# Fitting a minibinder to an acidic patch on an ABM domain

A lone phenylalanine sits in a short loop of the target, amid a site otherwise rich in glutamate. The target is an ABM domain-containing protein from Candidatus Nanohaloarchaea, and its partner here is a helical minibinder of 88 residues.

Target sequence: MTDVKLSYCEVKPGKAEKLRSWYRELQQRSDEVEESLKHEKMFTETAFIQEYRDDKFLFVYMESEDINEAEEAGNEEKFDIDEEHHEVLNNCLTGDWSTLEAIGHMTSPER

Starting binder sequence: SKEELNGKLERKKERMIKNGTPPDVAAEFVDLKRRIEETAEEKPDLEGVLKLQSRLLALVDNNFDDPAYPKLLRANFKIVIKRVLEKQ

Predicted structure:
Amino acid sequence: MTDVKLSYCEVKPGKAEKLRSWYRELQQRSDEVEESLKHEKMFTETAFIQEYRDDKFLFVYMESEDINEAEEAGNEEKFDIDEEHHEVLNNCLTGDWSTLEAIGHMTSPER
Amino acid sequence: SKEELNGKLERKKERMIKNGTPPDVAAEFVDLKRRIEETAEEKPDLEGVLKLQSRLLALVDNNFDDPAYPKLLRANFKIVIKRVLEKQ
């Protein structure tokens, strides 16, 4: 059964474009990202930026069989791209993450 | 493999220096990371791993102001400790 998580963190002043640029780079380095996701057993990771008044937030949506195990595996930082990703996030985010309550998850069998 | 680990750590050191970390600090950081991995993998020694991890935290606390850095290191440390305990 798929486990899901949506978490968010405030973006430091002036850092939103660095985050956008980094996520564009991740799209270009898709083979490396796929290897990392396979190692972590993370099915999907999607990032969104929301602007609210003067504040900006990064939202990260994840799907896995077990999100806690997947996040633990990511902390191993097995691949260069894992280290680079955490370096970017640490530089751009305040570090105070919050998790939203999941109230429904519906998936097409066509997936 | 040792070659893969050494290459990864050399690239990490280069990024640290490019981002403003003094070369001596970057070299010590990756040397401690390397020693932690080797001690955990080749002849698992929990006391040895814990001592090296403590030195790495002290290096980070003394040289970096980012509060997220020690948190990430501590999360990584738990993974390494788990590997050592599982090999017993």

All structures and binding effects below are computed, and only experiments could confirm them.

In the starting model, the binder's first helix presents Lys8, Arg11, Lys12 and Arg15 to the target stretch from Glu77 to Glu87. Its fourth helix sets Ala68, Leu72, Ala75, Asn76 and Ile79 against target Asn75, Glu76, His86 and Asn90. Every substitution is made in the binder, and each variant is compared with the baseline, meaning the best design so far.

## Variant 1

Does Glu41→Asp + Asp66→Pro hurt binding?

Result: No, predicted binding is essentially unchanged, and the starting design remains the baseline. Binder position 41, in the second helix, has no lasting target contact with either acid. In the loop, proline only grazes target Asn90, as aspartate does. The backbone of binder Tyr69 gains a hydrogen bond to that asparagine while binder Ala68 stops resting on it, perhaps an even trade.

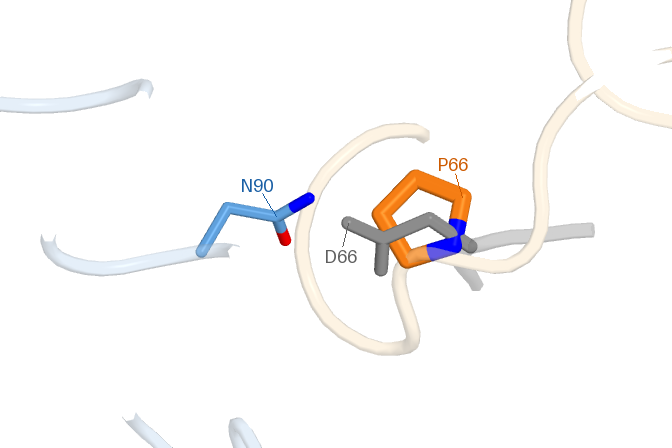
Asp66→Pro beside target Asn90, with the old side chain in gray, the new one in orange and the target in blue. Only one of the repeated predictions is pictured each time, with dashes for its possible hydrogen bonds; the text counts only contacts that most of the models share.

## Variant 2

Would Lys12→Gln be a gain or a loss for binding?

Result: A large predicted loss, so the baseline stands. Lys12, in the binder's first helix, forms a salt bridge with target Glu87, and with glutamine the binder cannot be placed reliably. Glutamine can donate hydrogen bonds but has no charge, which suggests that the positive charge matters here.

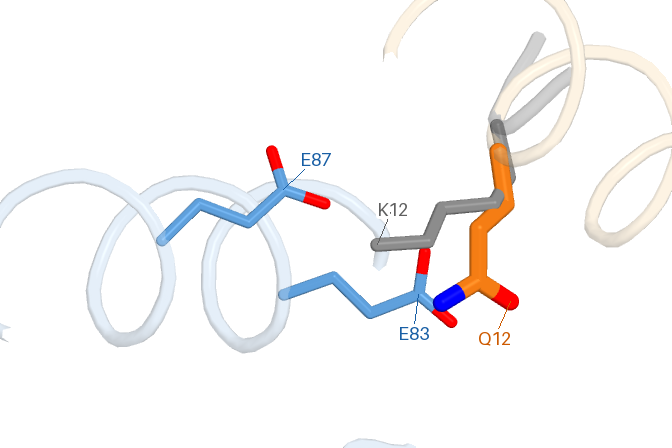
Lys12→Gln with target Glu83 and Glu87.

## Variant 3

What impact does Asp61→Arg + Ala75→Ser have on binding strength?

Result: Predicted binding strength increases, and both substitutions enter the baseline. Ala75, in the binder's fourth helix, rests against target Asn75. Serine keeps that fit, and its hydroxyl adds a hydrogen bond. Binder Leu72 also comes to lie on this asparagine as binder Ile79 leaves it, and binder Ala68 parts from target Asn90.

Position 61, in the binder's third helix, makes no consistent contact before or after. Serine is the more visible explanation, although the charge reversal could also suit an acidic target.

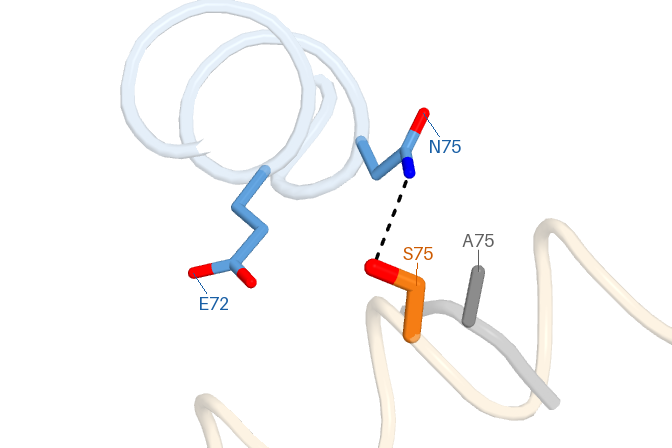
Ala75→Ser with target Glu72 and Asn75.

## Variant 4

Suppose Arg15→Lys + Lys33→Arg is introduced. What happens to binding?

Result: Modelled binding decreases sharply, and the pair is dropped. Arg15, in the binder's first helix, forms salt bridges with target Glu83 and Glu87 and lies against target Glu84. Binder Lys33, in the second helix, only brushes target Glu77. The variant has no dependable bound arrangement. Both swaps preserve charge, so side-chain shape or reach probably matters, but the blame cannot be assigned to either.

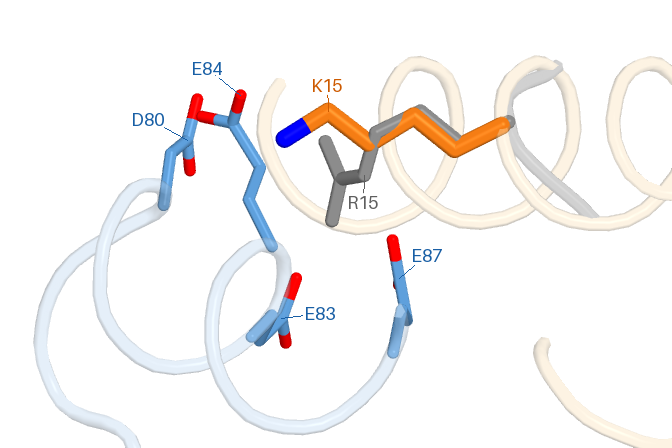
Arg15→Lys, with the variant laid onto the earlier design's pose, near target Asp80, Glu83, Glu84 and Glu87.

## Variant 5

In brief, what is the expected effect of Tyr69→Asp + Leu72→Gln?

Result: It is expected to diminish binding, and the baseline stays. Both positions lie in the binder's fourth helix. Tyr69 hardly reaches target Asn90, whereas aspartate hydrogen-bonds to it. Leu72 lies against target Asn75 and His86, whereas glutamine meets target Glu77 and His86. An added negative charge near an acidic surface, or the loss of leucine's nonpolar packing, may outweigh the new hydrogen bond.

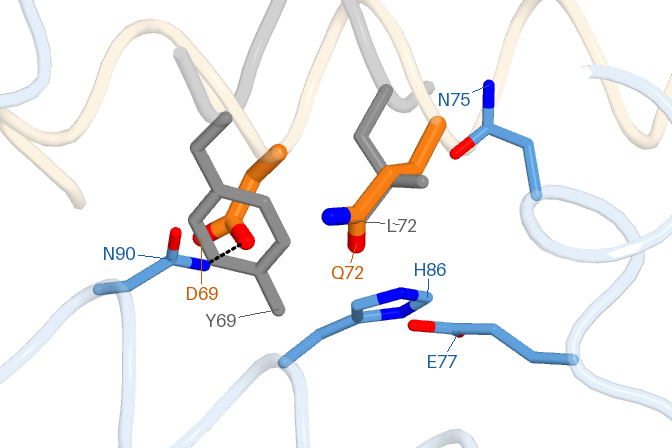
Tyr69→Asp + Leu72→Gln with target Asn75, Glu77, His86 and Asn90.

## Variant 6

Does Ser54→Asp + Asn76→Gln hurt binding?

Result: No, it is predicted to help, and both substitutions are carried forward. Asn76, in the binder's fourth helix, hydrogen-bonds to the backbone of target Asn75 and Glu76. Glutamine, longer by a methylene group, keeps the former bond and trades the latter for one to target Glu77. Binder Ala68 also settles against target Gly95.

Binder position 54, in the third helix, has no stable contact either way. The longer amide is therefore a plausible cause, though it is not tested alone.

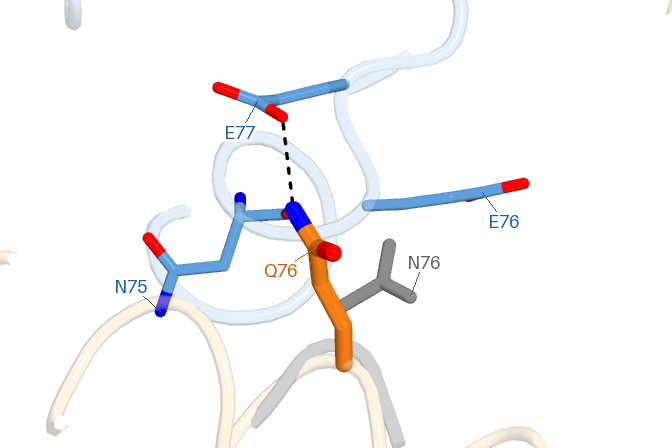
Asn76→Gln with target Asn75, Glu76 and Glu77.

## Variant 7

Would Asp66→Leu be a gain or a loss for binding?

Result: Neither one, by prediction, so aspartate stays. Both side chains lean on target Asn90 from the binder's loop. Binder Pro67 and Ala68 lose touch with target Gly95, a contact that seems to count for little in this baseline.

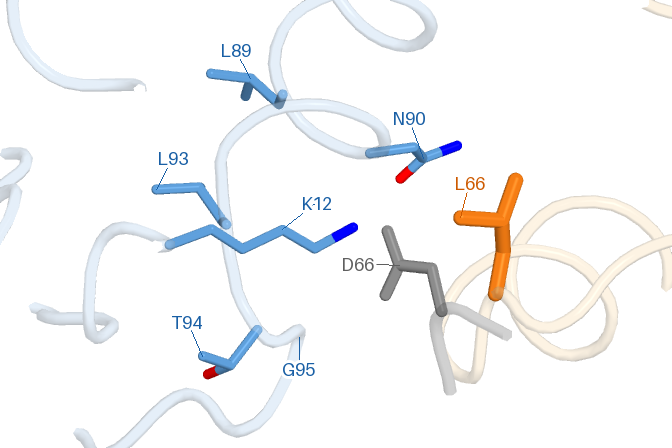
Asp66→Leu with target Lys12, Leu89, Asn90, Leu93, Thr94 and Gly95.

## Variant 8

How does Ser75→His affect binding strength?

Result: Computed binding strength decreases, and serine is retained. Histidine still sits against target Asn75 but lacks serine's hydrogen bond to it. Binder Leu72 gains contact with target Glu77, while binder Pro67 and Ala68 leave target Gly95. A small hydroxyl appears to suit this spot on the fourth helix better than a bulky ring.

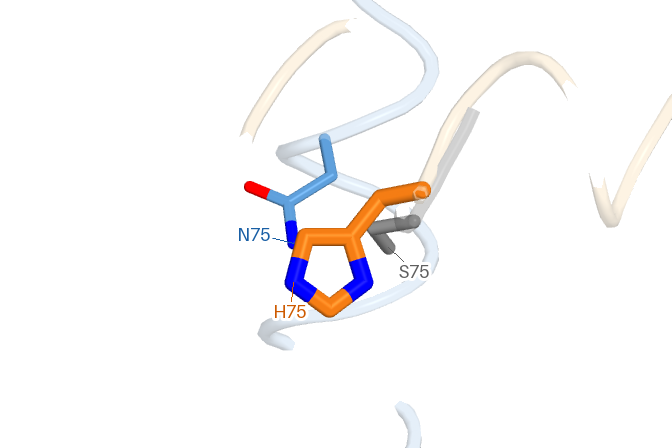
Ser75→His beside target Asn75.

## Variant 9

If Arg15→Val + Asp66→Ser is introduced, what happens to binding?

Result: Predicted binding stays put, as does the baseline. Valine keeps arginine's packing against target Glu84 and Glu87 but gives up the salt bridges to target Glu83 and Glu87. In the loop, aspartate's contact with target Asn90 gives way to a serine that skims target Asn90, Thr94 and Gly95.

Neighbours may compensate. Binder Lys8 leaves target Lys78 and Phe79 but gains a salt bridge to target Asp80, while binder Arg11 and Lys12 settle against target Asp80 and Glu83, respectively. A charge at binder position 15 thus looks dispensable in this setting.

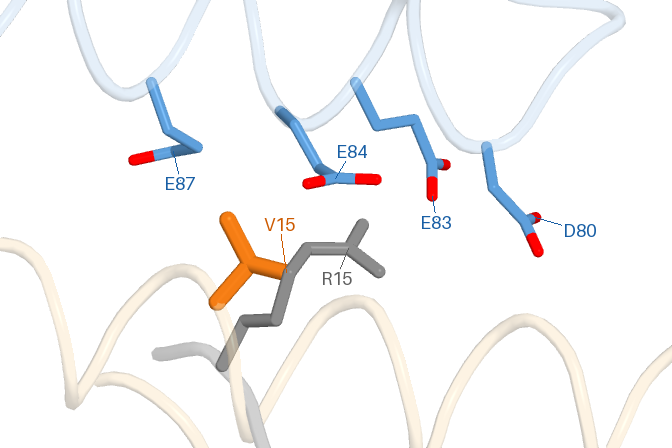
Arg15→Val with target Asp80, Glu83, Glu84 and Glu87.

## Variant 10

What effect on binding is expected from Lys8→Tyr + Ile79→Asn?

Result: It is expected to diminish binding greatly, and neither substitution is kept. Binder Lys8 hydrogen-bonds to the backbone of target Glu77, lies along target Lys78 and Phe79, and forms a salt bridge with target Glu83. Binder Ile79 rests on target Glu76. No trustworthy placement emerges for the variant. Tyrosine lacks lysine's charge and asparagine lacks isoleucine's nonpolar surface, so either could be responsible.

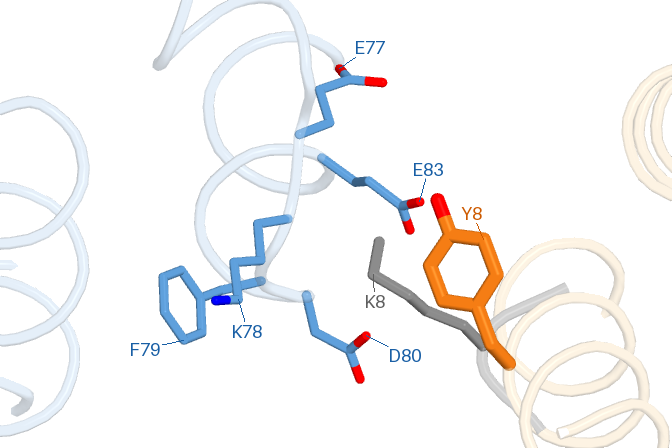
Lys8→Tyr, with the variant laid onto the earlier design's pose, near target Glu77, Lys78, Phe79, Asp80 and Glu83.

## Variant 11

Does Arg11→Tyr + Asp65→Ile hurt binding?

Result: Yes, it hurts predicted binding badly, and the baseline holds. Arg11, in the binder's first helix, forms a salt bridge with target Asp80, whereas tyrosine finds no lasting partner. In the binder's loop, Asp65 only grazes target Lys12, while isoleucine lies on target Gly95 and hydrogen-bonds through its backbone to target Asn90. The whole binder sits differently, possibly because the salt bridge helps to orient it, although the loop substitution could also contribute.

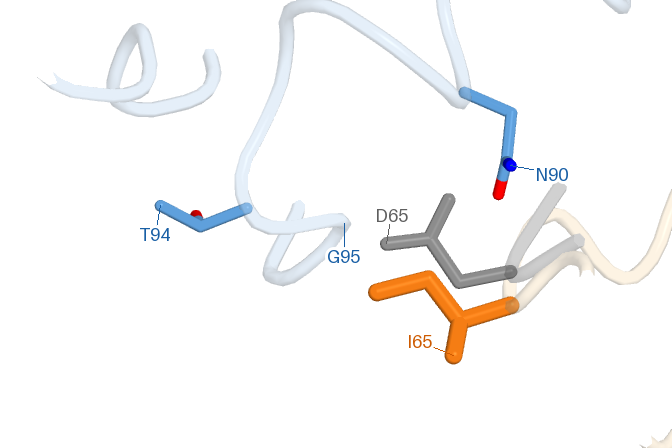
Asp65→Ile, with the old binder laid onto the new pose, near target Asn90, Thr94 and Gly95.

## Variant 12

Would Lys8→Leu + Ala68→Tyr be a gain or a loss for binding?

Result: A large computed loss, and the pair is set aside. In the baseline, binder Lys8 engages the target's loop and Glu83, and binder Ala68 touches target Gly95. The variant's position is too uncertain to read new contacts. Leucine cannot supply lysine's salt bridge or side-chain hydrogen bond, and tyrosine may crowd the start of the fourth helix.

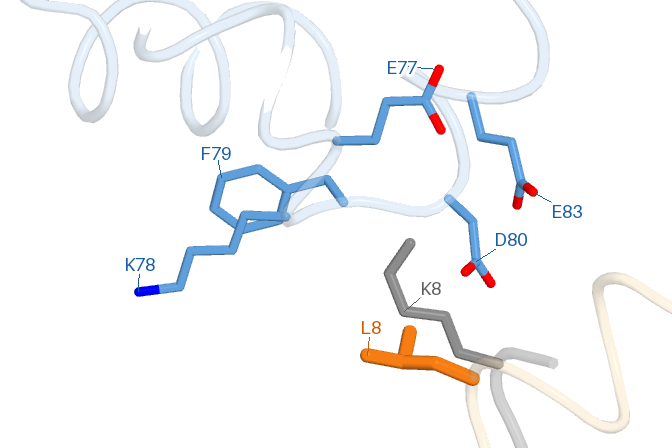
Lys8→Leu with target Glu77, Lys78, Phe79, Asp80 and Glu83.

## Variant 13

What is the impact of Lys8→Arg + Leu72→His on binding strength?

Result: Predicted binding strength decreases steeply, leaving the baseline as it is. The substitutions affect both binding helices, where Lys8 meets the target's loop and Glu83, and Leu72 meets target Asn75 and His86. No convincing complex results. Arginine keeps the charge, but its broad tip may fit poorly, or histidine's rigid ring may be a poor replacement for leucine.

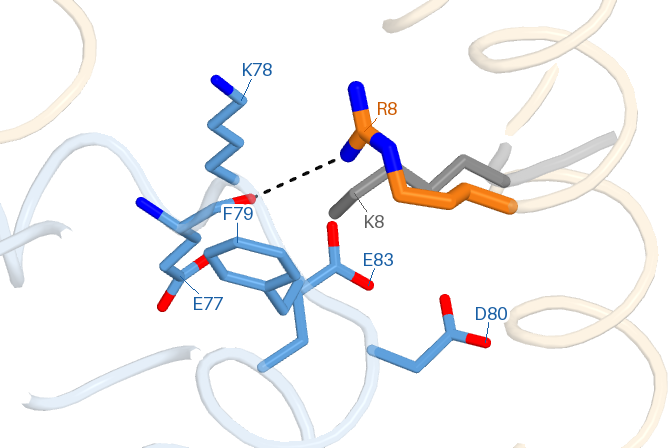
Lys8→Arg with target Glu77, Lys78, Phe79, Asp80 and Glu83.

## Variant 14

Suppose Leu72→Arg is introduced. What happens to binding?

Result: Modelled binding increases, and this variant becomes the baseline. Arginine preserves leucine's contacts with target Asn75 and His86, and adds both packing and a salt bridge with target Glu77. Its hydrocarbon stem seems to do leucine's job while its charged tip reaches the acid.

Elsewhere, new hydrogen bonds link the backbone of binder Asp65 to target Asn90, binder Ser75 to target Glu72, and binder Gln76 to the backbone of target Glu76. Binder Pro67 and Ala68 release target Gly95. Because the substitution is made alone, the gain can be credited to it, including these indirect effects.

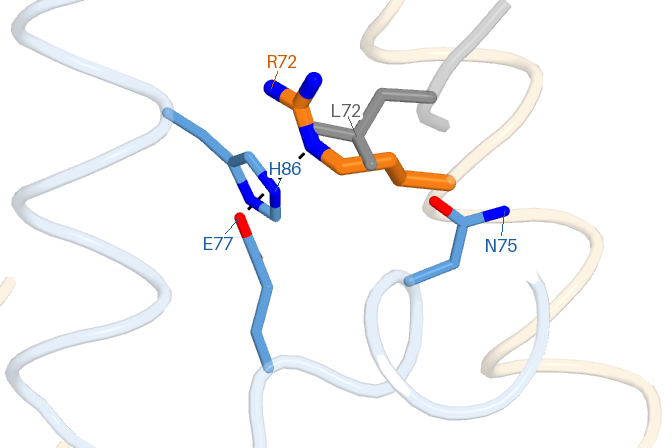
Leu72→Arg with target Asn75, Glu77 and His86.

## Variant 15

In short, what is the expected effect of Glu14→Ala + Asp66→Leu?

Result: It is expected to diminish binding severely, so neither is adopted. Binder position 14, in the first helix, has no regular target contact with either side chain. Leucine lies against target Asn90 as aspartate does, but the backbone of neighbouring binder Asp65 loses its hydrogen bond to that residue. A change in loop shape may be involved.

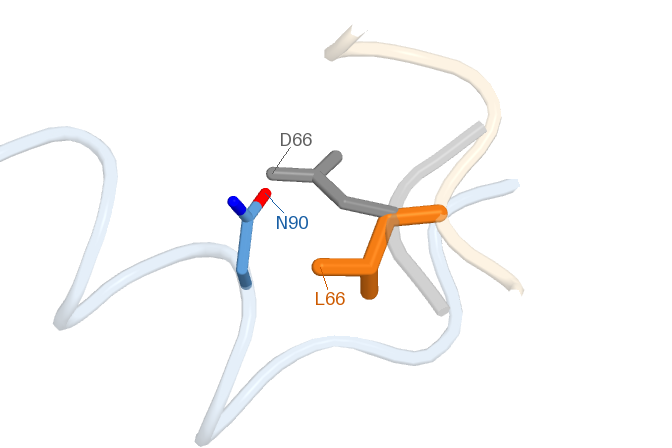
Asp66→Leu beside target Asn90.

## Variant 16

Does Lys8→Trp + Tyr69→Phe hurt binding?

Result: Yes, predicted binding suffers heavily, and the baseline is unchanged. Binder Lys8 hydrogen-bonds to the backbone of target Glu77, rests on target Phe79 and pairs with target Glu83, while binder Tyr69 scarcely meets target Glu77. The variant finds no reliable position. Replacing a well-connected lysine with a large neutral ring seems a likelier cause than removing a peripheral hydroxyl, though the pair does not separate them.

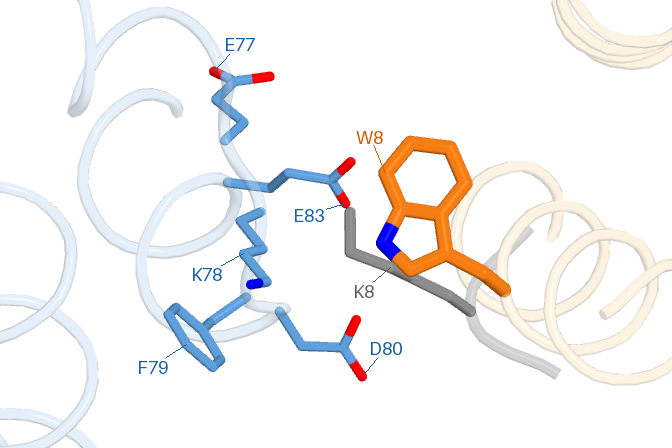
Lys8→Trp with target Glu77, Lys78, Phe79, Asp80 and Glu83.

## Variant 17

Would Asp66→Leu alone be a gain or a loss on the present baseline?

Result: A large predicted loss, so aspartate remains. Leucine still touches target Asn90, but the hydrogen bonds from the binder's Asp65 backbone to target Asn90 and from binder Gln76 to the target's Glu76 backbone disappear.

The same substitution is neutral in variant 7, whose baseline has neither bond. Aspartate may support a loop shape that matters only once binder Arg72 is present. The result also shows that the loss in variant 15 does not require Glu14→Ala.

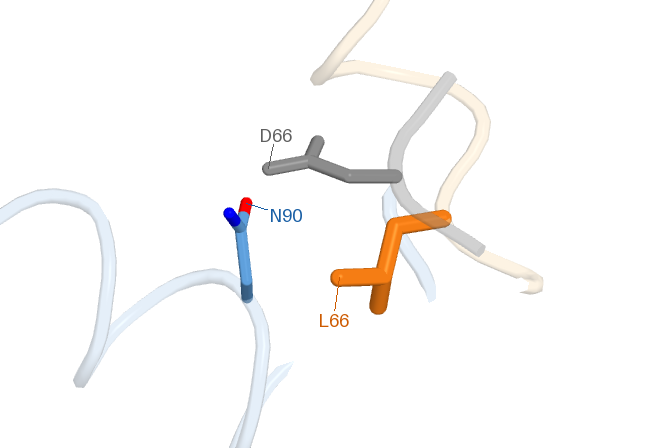
Asp66→Leu with target Asn90.

## Variant 18

How does Leu5→Phe + Asp66→Leu affect binding strength?

Result: Computed binding strength decreases greatly, and the pair is discarded. Binder position 5, in the first helix, has no persistent target contact in either form. Leucine at binder position 66 keeps the contact with target Asn90, and the binder's Asp65 backbone again loses its bond there. The loop substitution is probably enough to explain the drop.

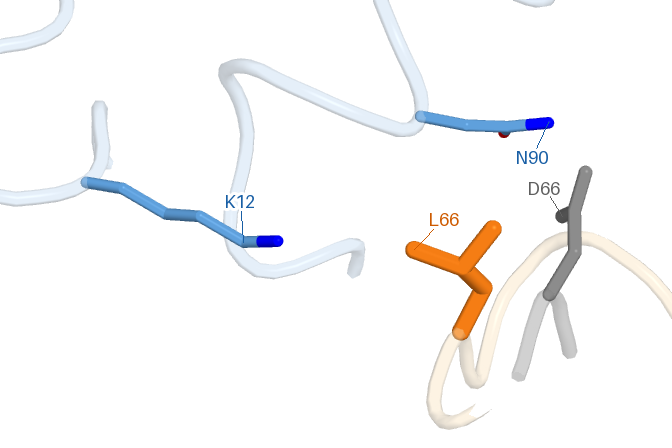
Asp66→Leu with target Lys12 and Asn90.

## Variant 19

If Asn62→Ala is introduced, what happens to binding?

Result: Predicted binding stays put, and the baseline keeps asparagine. This position in the binder's third helix has no sustained target contact with either residue, so removing the amide appears to cost the interface nothing.

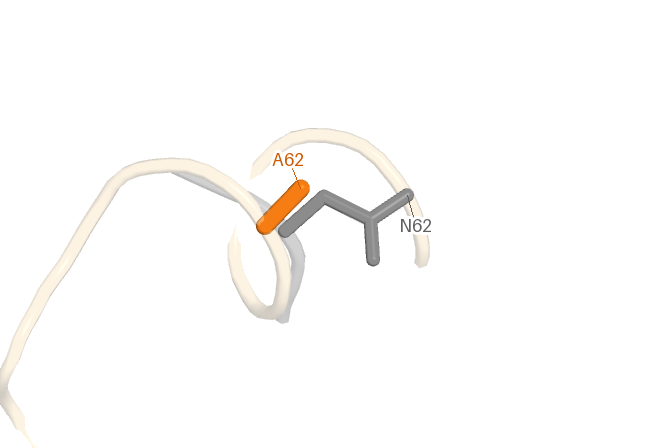
Asn62→Ala, with no target residue close enough to be drawn.

## The resulting design

The best design overall is variant 14, which carries Ser54→Asp + Asp61→Arg + Leu72→Arg + Ala75→Ser + Asn76→Gln. It is predicted to bind far better than the starting design, and its interface is modelled with confidence.

Final binder sequence: SKEELNGKLERKKERMIKNGTPPDVAAEFVDLKRRIEETAEEKPDLEGVLKLQDRLLALVRNNFDDPAYPKRLRSQFKIVIKRVLEKQ

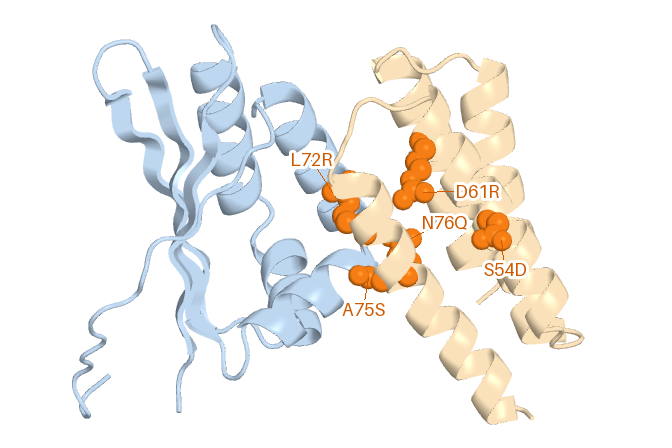
The whole final complex, with the target in pale blue, the binder in pale orange and the side chains that differ from the start as orange spheres.

## What this target wants from a binder

The predictions favor positive side chains along the binder's first helix: Lys8 for target Glu83 and the loop around target Phe79, Arg11 for target Asp80, and Lys12 for target Glu87. Only Lys12 is tested alone, but every variant replacing one of these fares far worse. Binder Arg15 adds salt bridges, yet valine is tolerated there alongside Asp66→Ser.

On the binder's fourth helix, they favor side chains that combine packing with polar bonds. Arg72 spans target Asn75, Glu77 and His86, the small Ser75 bonds to target Glu72 and Asn75, and Gln76 reaches the target's backbone and Glu77, though the serine and glutamine each arrive with another substitution. Binder Ile79 supplies a nonpolar surface against target Glu76. In the loop, the predictions favor keeping binder Asp66 against target Asn90, with the preceding backbone bonded to the same residue.

They disfavor neutral glutamine at binder position 12, bulky histidine at 75 and, once Arg72 is in place, leucine at 66. A substitution that looks harmless on one baseline needs checking again when the interface changes.